Client: The target is a transcriptional regulator from Verrucomicrobiota, possibly just one domain of it: MALTRDYKETVVARIQRDPKFARLFYAGAIEMLLEGDTAGGLSRLRDLVHAEITFKELARQTGLGEKTLHRMLHRKGNPTARNLGLIVKRIGEDLGITPRVEVGAAR

The starting nanobody, numbered sequentially along its chain, is: DVQLVESGGGVVQPGGSLRLSCVASGYTPSIALDGWYRQAPGKEREKVAHIIDSRYPAYADSAKGRFTISRDESKNTVYLQMNSLRPEDTAAYYCRAINVLELVYYWGQGTLVTVSS

Structure prediction before any mutation:
């Protein structure tokens, strides 16, 4: 129910006008990837690129084709670790996120 | 320091309702209450509901249609309205918060929900 075409357009607009929403959306994408929900994580990264960077600019920054980037961030995409890392890094920088890596016994 | 305190748990009959609350103290602008989790005895903690903002909730399959997450920004409080409760909903319920600039997570102490006839 929450993943209609209208929903995706609304999410992009929210990301563009609400930085705290955008950062929470990014955090959720990373969490999905770490939990093994690759389709969910890639879909959110796609929305973040669309809203914050554009695929055109990301293609220019990475040297990859724009169509290749769309395919990588499709819910069935399989980007290399290198390309995924670049994309995640660029989005985080755009959002002003400085992650602190703490390894602990989370329960 | 950020501290999260859950409340609203208790004992209820099947088909009943409860409303859980979680209040954050030690607020900074980068802190967001973002979800509810639960853990039944002998089981792994599981996500129940997540909210990016009051306008974007998401639910585990077990909670869809029965539970509603919401957030009151003015009170630094997140809620979980639980309707049509079942014995399998019996668990300790925990709220979670995140510092969105550092991606650091915080957990409450939990509130116990028991659904039994």
């Amino acid at each position: 129910m929450a993943l209609t075409r209208d929903y995706k357009e609304t999410v992009v607009a929210r990301i563009q006008r609400d930085p705290k929403f955008a950062r929470l959306f990014y955090a959720g994408a990373i969490e999905m990837l770490l939990e093994g929900d690759t389709a969910g994580g890639l879909s959110r990264l796609r929305d973040l690129v669309h809203a914050e960077i554009t695929f055109k600019e990301l293609a220019r920054q990475t040297g990859l084709g724009e169509k290749t980037l769309h395919r990588m961030l499709h819910r069935k995409g399989n980007p290399t670790a290198r390309n995924l890392g670049l994309i995640v890094k660029r989005i985080g920088e755009d959002l002003g996120i400085t992650p602190r890596v703490e390894v602990g016994a989370a329960r | 320091d950020v501290q999260l305190v859950e409340s609203g748990g208790g004992v209820v009959q099947p088909g009943g309702s409860l409303r859980l609350s979680c209040v954050a103290s030690g607020y900074t602008p980068s802190i967001a209450l973002d979800g509810w989790y639960r853990q039944a005895p002998g089981k792994e903690r599981e996500k129940v509901a997540h909210i990016i903002d009051s306008r974007y909730p998401a639910y585990a399959d077990s909670a869809k249609g029965r539970f509603t997450i919401s957030r009151d920004e003015s009170k630094n409080t997140v809620y979980l309205q639980m309707n049509s409760l079942r014995p399998e909903d019996t668990a300790a319920y925990y709220c979670r918060a995140i510092n969105v600039l550092e991606l650091v997570y915080y957990w409450g102490q939990g509130t116990l929900v028991t659904v039994s006839s």

Consultant: All the structures and outcomes here are computed predictions, plausible but never checked by measurement.

Client: Does binding to the target get worse or better with R96K?

Consultant: Much worse, the model predicts. R96, in the binder's CDR3, forms a salt bridge with the target's E31, and with lysine there is no reliable bound pose. The positive charge is preserved, so the bridge probably also depends on arginine's longer reach and its broad, hydrogen-bonding tip.

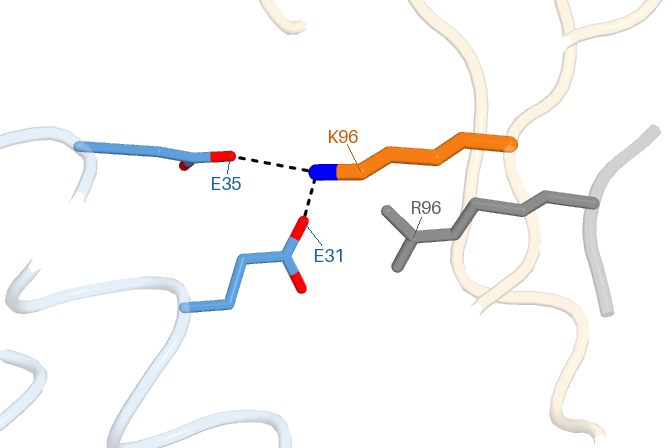
R96K is shown by the target's E31 and E35, with the old side chain gray, the new one orange and target residues blue. Only one of the repeated predictions is pictured each time, with dashes for its possible hydrogen bonds; the discussion ignores those that don't recur across predictions.

Client: Rank Y105S against the parent sequence: which binds more strongly?

Consultant: The parent sequence, by a wide predicted margin. The binder's Y105, in CDR3, only grazes the target's A27 and E31, yet the serine variant finds no convincing pose. Such light contact doesn't explain the loss, though the ring may support the loop's shape.

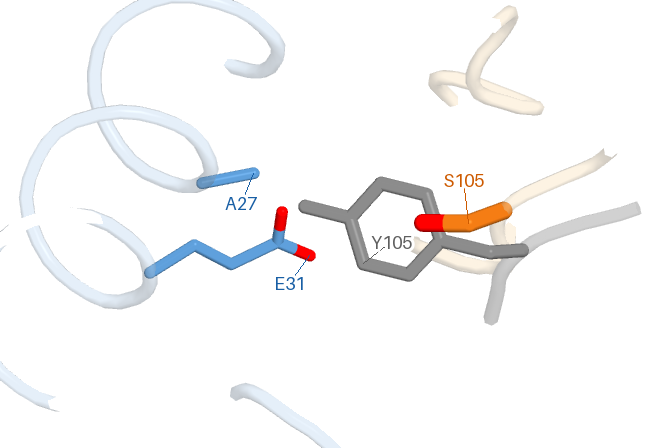
Y105S is shown with the target's A27 and E31.

Client: Estimate whether L101I improves, impairs or maintains binding.

Consultant: It likely impairs it severely. L101 in CDR3 rests against the target's R23, and its backbone hydrogen-bonds to that of the target's T98. With isoleucine, the model cannot place the binder with confidence. Isoleucine is just as hydrophobic but branches closer to the backbone, which may disturb that fit.

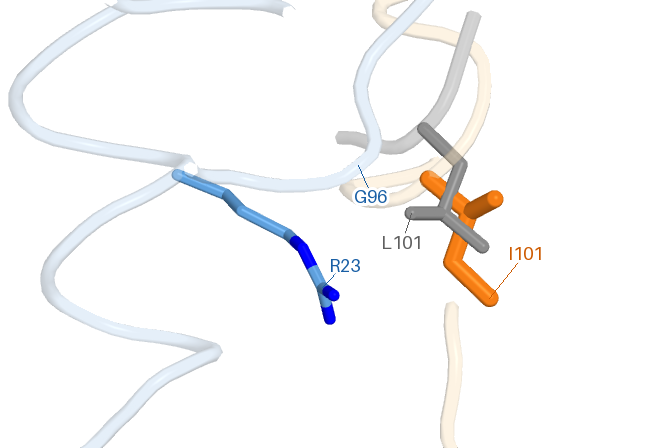
L101I is shown with the target's R23 and G96.

Client: Judge the D53S variant: does binding drop?

Consultant: Yes, it is predicted to drop sharply. D53 in CDR2 lies against the target's F21 and near its D18, a like charge. Serine would remove that repulsion, yet it yields no dependable pose. Whatever the aspartate provides, perhaps packing or a useful charge, seems to outweigh the awkward neighbour.

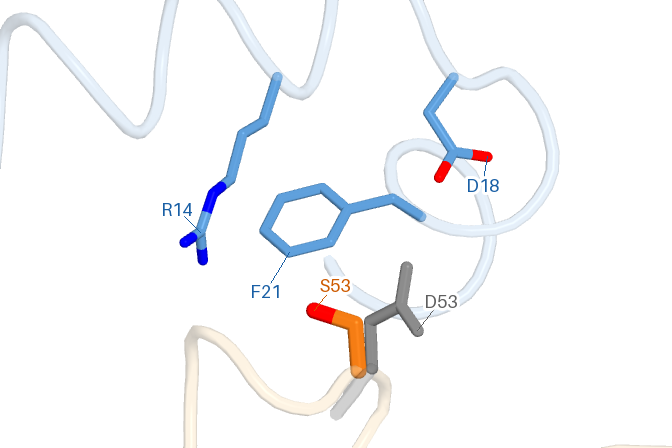
D53S, laid onto the parent's pose, is shown with the target's R14, D18 and F21.

Client: Is E102H an upgrade over the parent sequence?

Consultant: No, it's a sideways move in the predictions, so the parent sequence stays. E102 in CDR3 meets the target's R100 through packing, a salt bridge and a backbone-to-backbone hydrogen bond. Histidine gives up the bridge, keeps the other two and adds a hydrogen bond to the backbone of the target's T98. The binder's L103 also picks up the target's Y26. Either the bridge matters little or the new contacts make up for it.

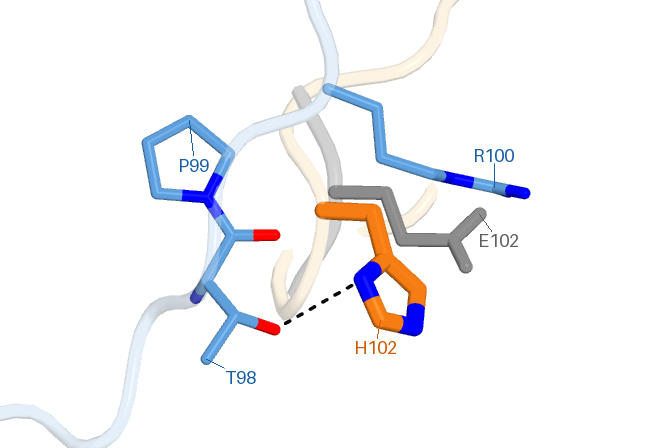
E102H is shown with the target's T98, P99 and R100.

Client: Comment on whether I52L favours or disfavours binding.

Consultant: It favours binding in the model, and this variant becomes the parent sequence. At this CDR2 position, both isoleucine and leucine sit on the target's hydrophobic F21, L24 and F25. The binder's L103 gains contact with the target's Y26, but that also happens with E102H, to no net benefit. My inference is that leucine's shape suits the same patch better.

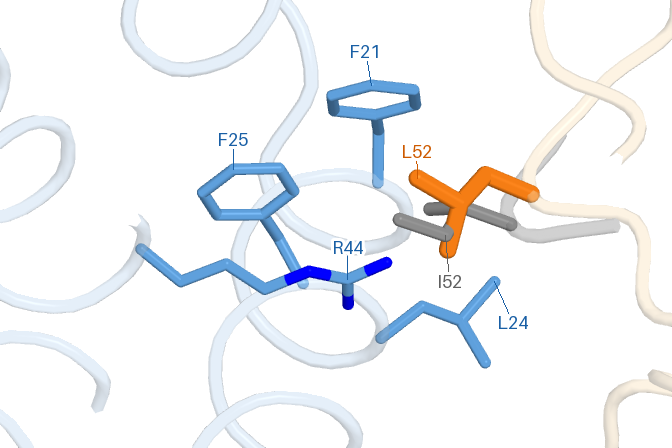
I52L is shown with the target's F21, L24, F25 and R44.

Client: Do D34W and L101H together make binding worse or better?

Consultant: Far worse, most likely, and no credible pose emerges. D34 in CDR1 only brushes the target's L24, and tryptophan adds considerable bulk there. Histidine puts a polar ring where the binder's L101 leans on the target's R23. Either replacement could be responsible.

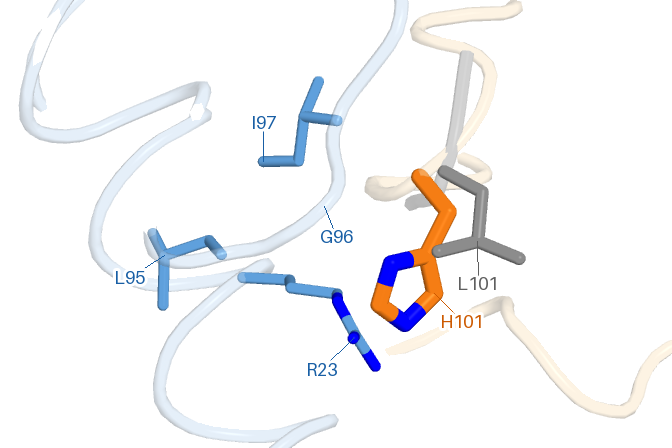
L101H, laid onto the parent's pose, is shown with the target's R23, L95, G96 and I97.

Client: Which binds more strongly, V100T or the parent sequence?

Consultant: Neither; they look equivalent in the model, and the parent sequence is kept. V100 in CDR3 nestles against the target's R23 and L24. Threonine has nearly the same shape, retains both contacts and adds a hydrogen bond to that arginine. The bond may only just repay the cost of taking a hydroxyl away from water.

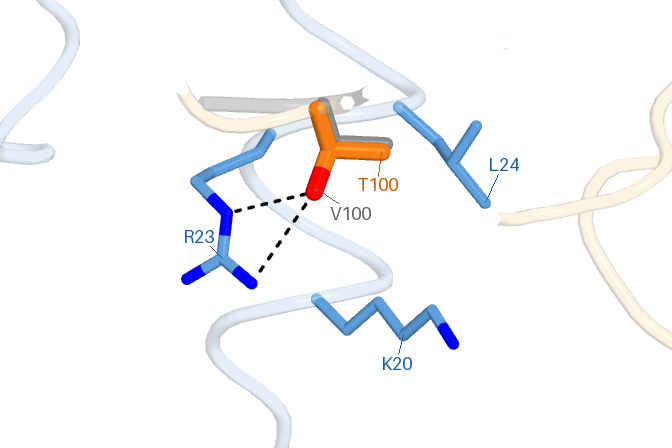
V100T is shown with the target's K20, R23 and L24.

Client: Would you expect I31T to improve, impair or maintain binding?

Consultant: It likely maintains it, leaving the parent sequence unchanged. This CDR1 residue hydrogen-bonds to the target's K20 through its backbone, which threonine does as well as isoleucine. That probably explains why the side chain makes little difference.

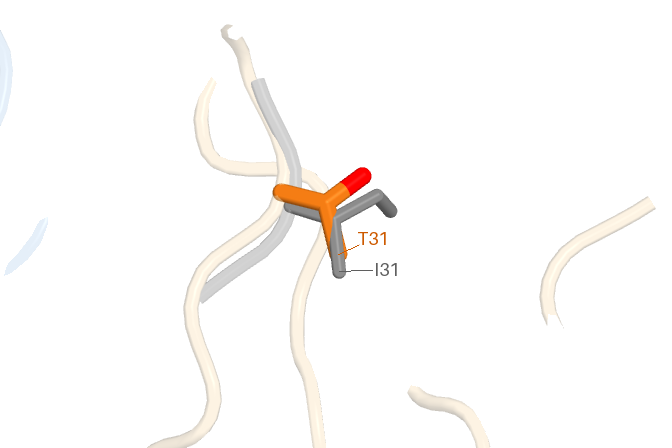
I31T is shown with no target residue close enough to draw.

Client: Does binding drop with L52M and L103F?

Consultant: Yes, steeply in the prediction, with no trustworthy pose left. The binder's L52 covers the target's F21, L24 and F25, while L103 in CDR3 fits against the target's Y26, A27, I97 and P99. Both replacements stay hydrophobic, which suggests that shape matters too. Methionine is more flexible and phenylalanine bulkier, but their effects can't be separated here.

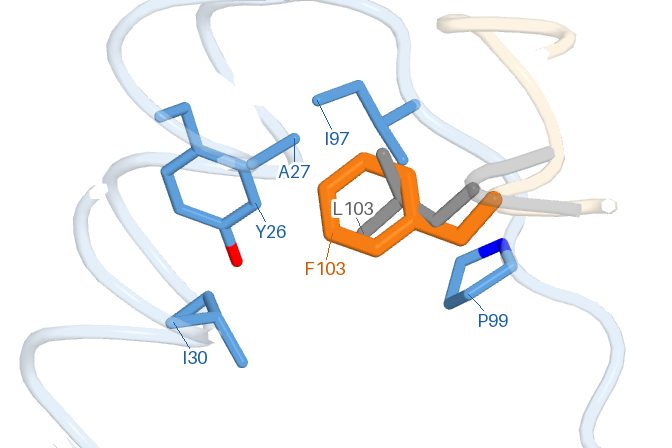
L103F is shown with the target's Y26, A27, I30, I97 and P99.

Client: Is R96G an upgrade?

Consultant: No, it's a major predicted downgrade, without a settled pose. Glycine removes the binder's salt bridge to the target's E31 and may loosen the base of CDR3. Since lysine also fares badly, the position appears to need arginine in particular.

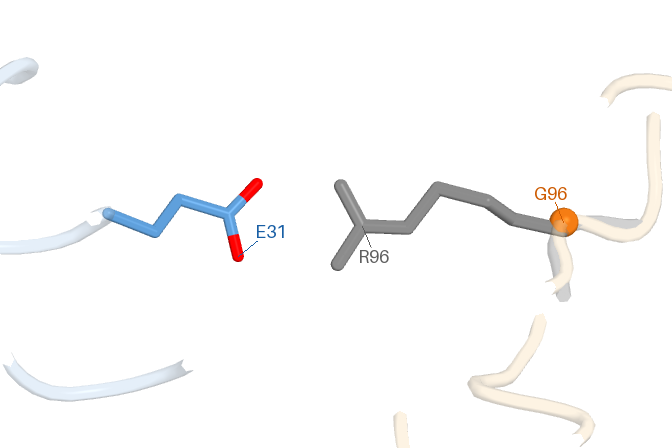
R96G, laid onto the parent's pose, is shown with the target's E31.

Client: Does the pair Y56D and L103F favour or disfavour binding?

Consultant: It strongly disfavours binding in the model, which finds no clear way to dock it. Y56 in CDR2 lies on the target's Y7, V11 and F21, and aspartate offers that largely nonpolar surface a small charged group instead of a ring. Phenylalanine may also crowd the site around the target's A27, so neither replacement can take the blame alone.

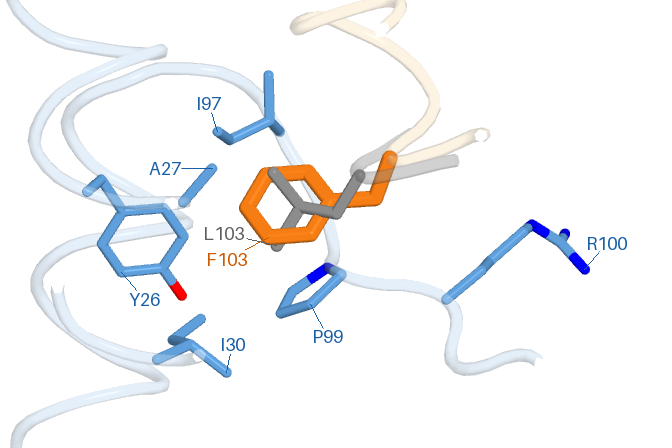
L103F is shown with the target's Y26, A27, I30, I97, P99 and R100.

Client: Is binding worse or better with Y105L?

Consultant: Much worse, most likely. The binder's tyrosine makes only glancing contact with the target's A27 and E31, but leucine, like serine, leaves the pose uncertain. A sizeable hydrophobic side chain therefore seems insufficient. The ring or its hydroxyl may have a structural role that the contacts don't reveal.

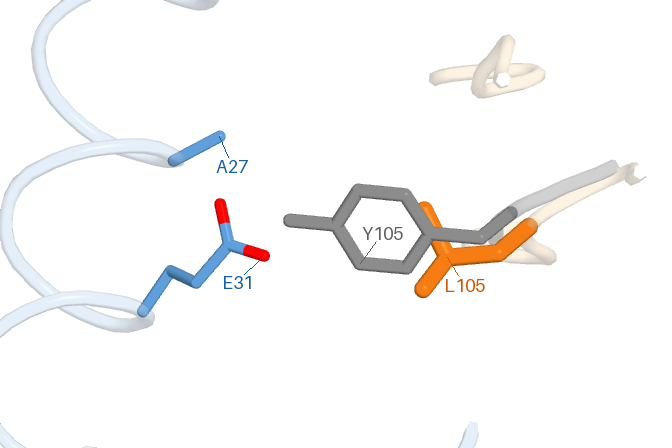
Y105L, laid onto the parent's pose, is shown with the target's A27 and E31.

Client: Rank R55D with V100T against the parent sequence.

Consultant: The variant appears stronger in the model, and it becomes the parent sequence, with I52L retained. The binder's T100 again adds a hydrogen bond to the target's R23 while resting on R23 and L24. V100T alone is neutral, which points to R55D or to the combination.

In CDR2, R55 only skims the target's T10, and D55 has no lasting contact, so the effect may be electrostatic. In the starting design, R55 sits near the target's positively charged R14 and R17, whereas in this variant the binder's D53 forms a salt bridge with that R14. A more negative loop plausibly suits this region.

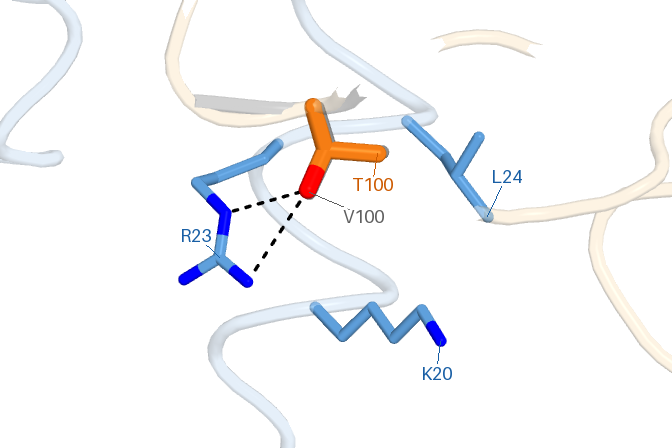
V100T is shown with the target's K20, R23 and L24.

Client: Estimate whether S30Y improves, impairs or maintains binding.

Consultant: It likely impairs it badly. S30 in CDR1 is only just in contact with the target's K20, and tyrosine merely brushes the target's R23 instead. Meanwhile, the binder's Y27 and the backbone of its P29 both lose their hydrogen bonds to that lysine. The large ring seems to displace the loop while gaining little itself.

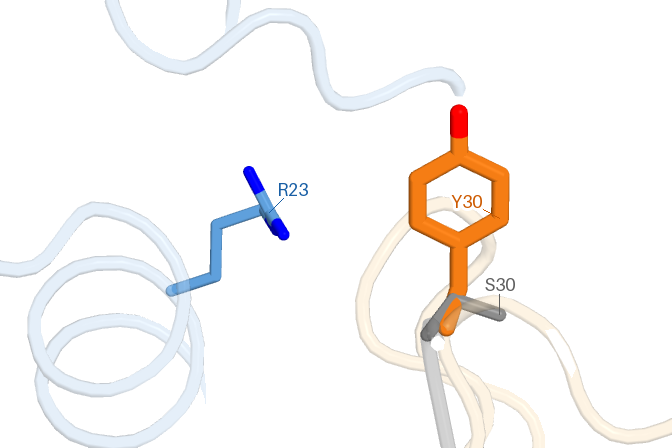
S30Y is shown with the target's R23.

Client: Judge L101F with L103F: does binding drop?

Consultant: Yes, the predicted drop is large. The binder's F101 keeps leucine's contact with the target's R23 and the backbone bond to its T98. The binder's F103 still meets the target's Y26, A27 and I97, and reaches its I30 too. These contacts don't explain the loss, although one or both rings may strain the fit. Touching more of the target need not mean fitting it better.

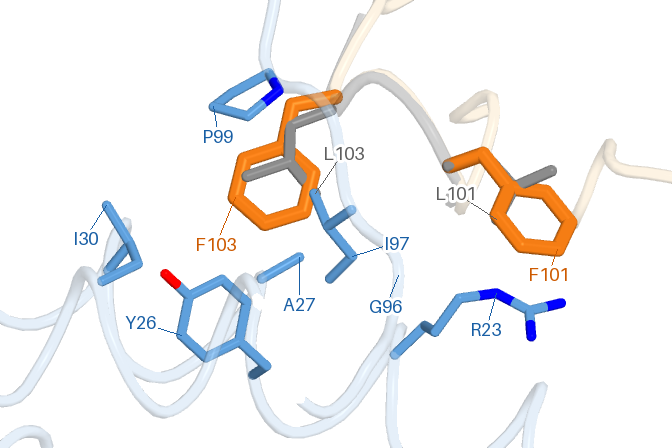
L101F and L103F are shown with the target's R23, Y26, A27, I30, G96, I97 and P99.

Client: Is Y56F with L101R an upgrade over the parent sequence?

Consultant: No, it's a severe downgrade by prediction, with no well-defined complex. Phenylalanine removes just the hydroxyl from the binder's Y56, which rests on the target's V11 and F21. Arginine at binder position 101 puts a positive charge beside the target's R23. Repulsion makes that the likelier cause, but neither replacement is tested alone.

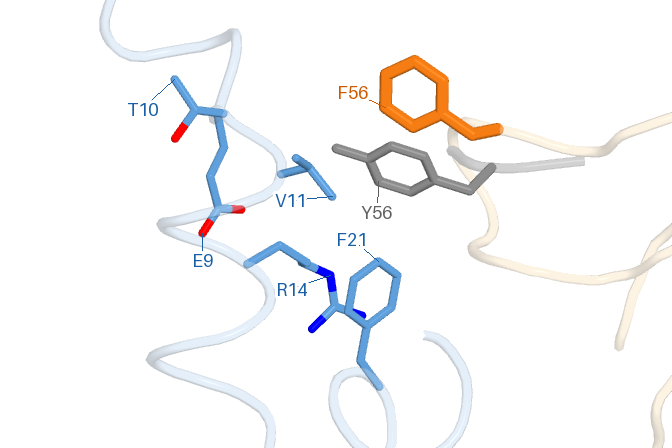
Y56F, laid onto the parent's pose, is shown with the target's E9, T10, V11, R14 and F21.

Client: Does I98A favour or disfavour binding?

Consultant: It heavily disfavours predicted binding. The binder's I98, in CDR3, touches the target's L24 and A27 only lightly, yet alanine gives no reliable pose. The direct contacts hardly account for this, so the isoleucine may be bracing its own loop.

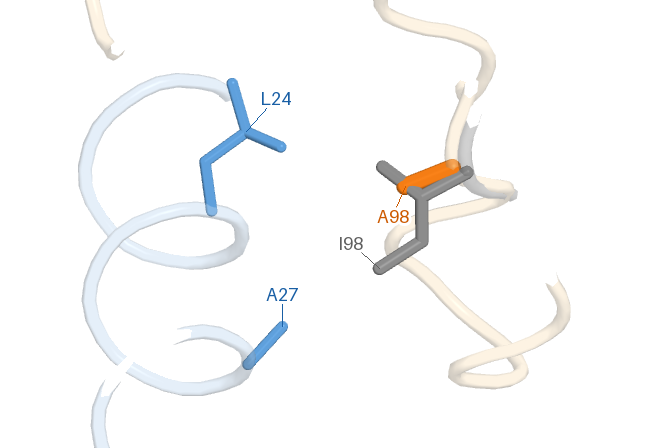
I98A is shown with the target's L24 and A27.

Client: Which design comes out best overall?

Consultant: The one carrying I52L, R55D and V100T. It is predicted to bind far better than the starting design, though the modelled interface is only moderately certain.

Its sequence is: DVQLVESGGGVVQPGGSLRLSCVASGYTPSIALDGWYRQAPGKEREKVAHILDSDYPAYADSAKGRFTISRDESKNTVYLQMNSLRPEDTAAYYCRAINTLELVYYWGQGTLVTVSS

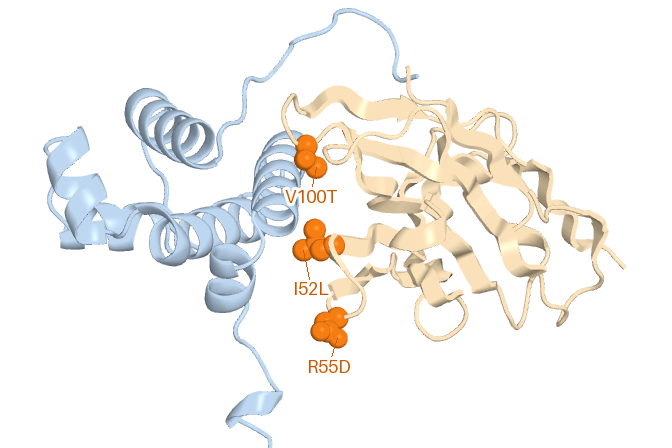
The final complex is shown with the target pale blue, the binder pale orange and the side chains from I52L, R55D and V100T as orange spheres.

Client: What does this target want from a binder?

Consultant: The predictions favour closely fitted hydrophobic side chains with polar anchors around them. In CDR2, that means leucine at 52 on the target's F21, L24 and F25, with Y56 against the target's V11 and F21. They also favour an acidic loop near the target's R14, with the binder's D53 kept and, probably, aspartate rather than arginine at 55.

In CDR3, they favour arginine at 96 for the target's E31, which the framework's Y37 also hydrogen-bonds, while the framework's K47 pairs with the target's E35. Leucine looks safest at binder positions 101 and 103, against the target's R23 and its Y26, A27 and I97 respectively, although 103 is never changed alone. Backbone bonds from binder positions 101 and 102 to the target's T98 and R100 complete that side.

There is some modelled freedom in the binder: isoleucine or threonine at 31, valine or threonine at 100, and glutamate or histidine at 102. The predictions argue against adding bulk at binder position 30, where CDR1 holds the target's K20, and against trimming the binder's I98 or Y105, which seem to matter far more than their light contacts suggest.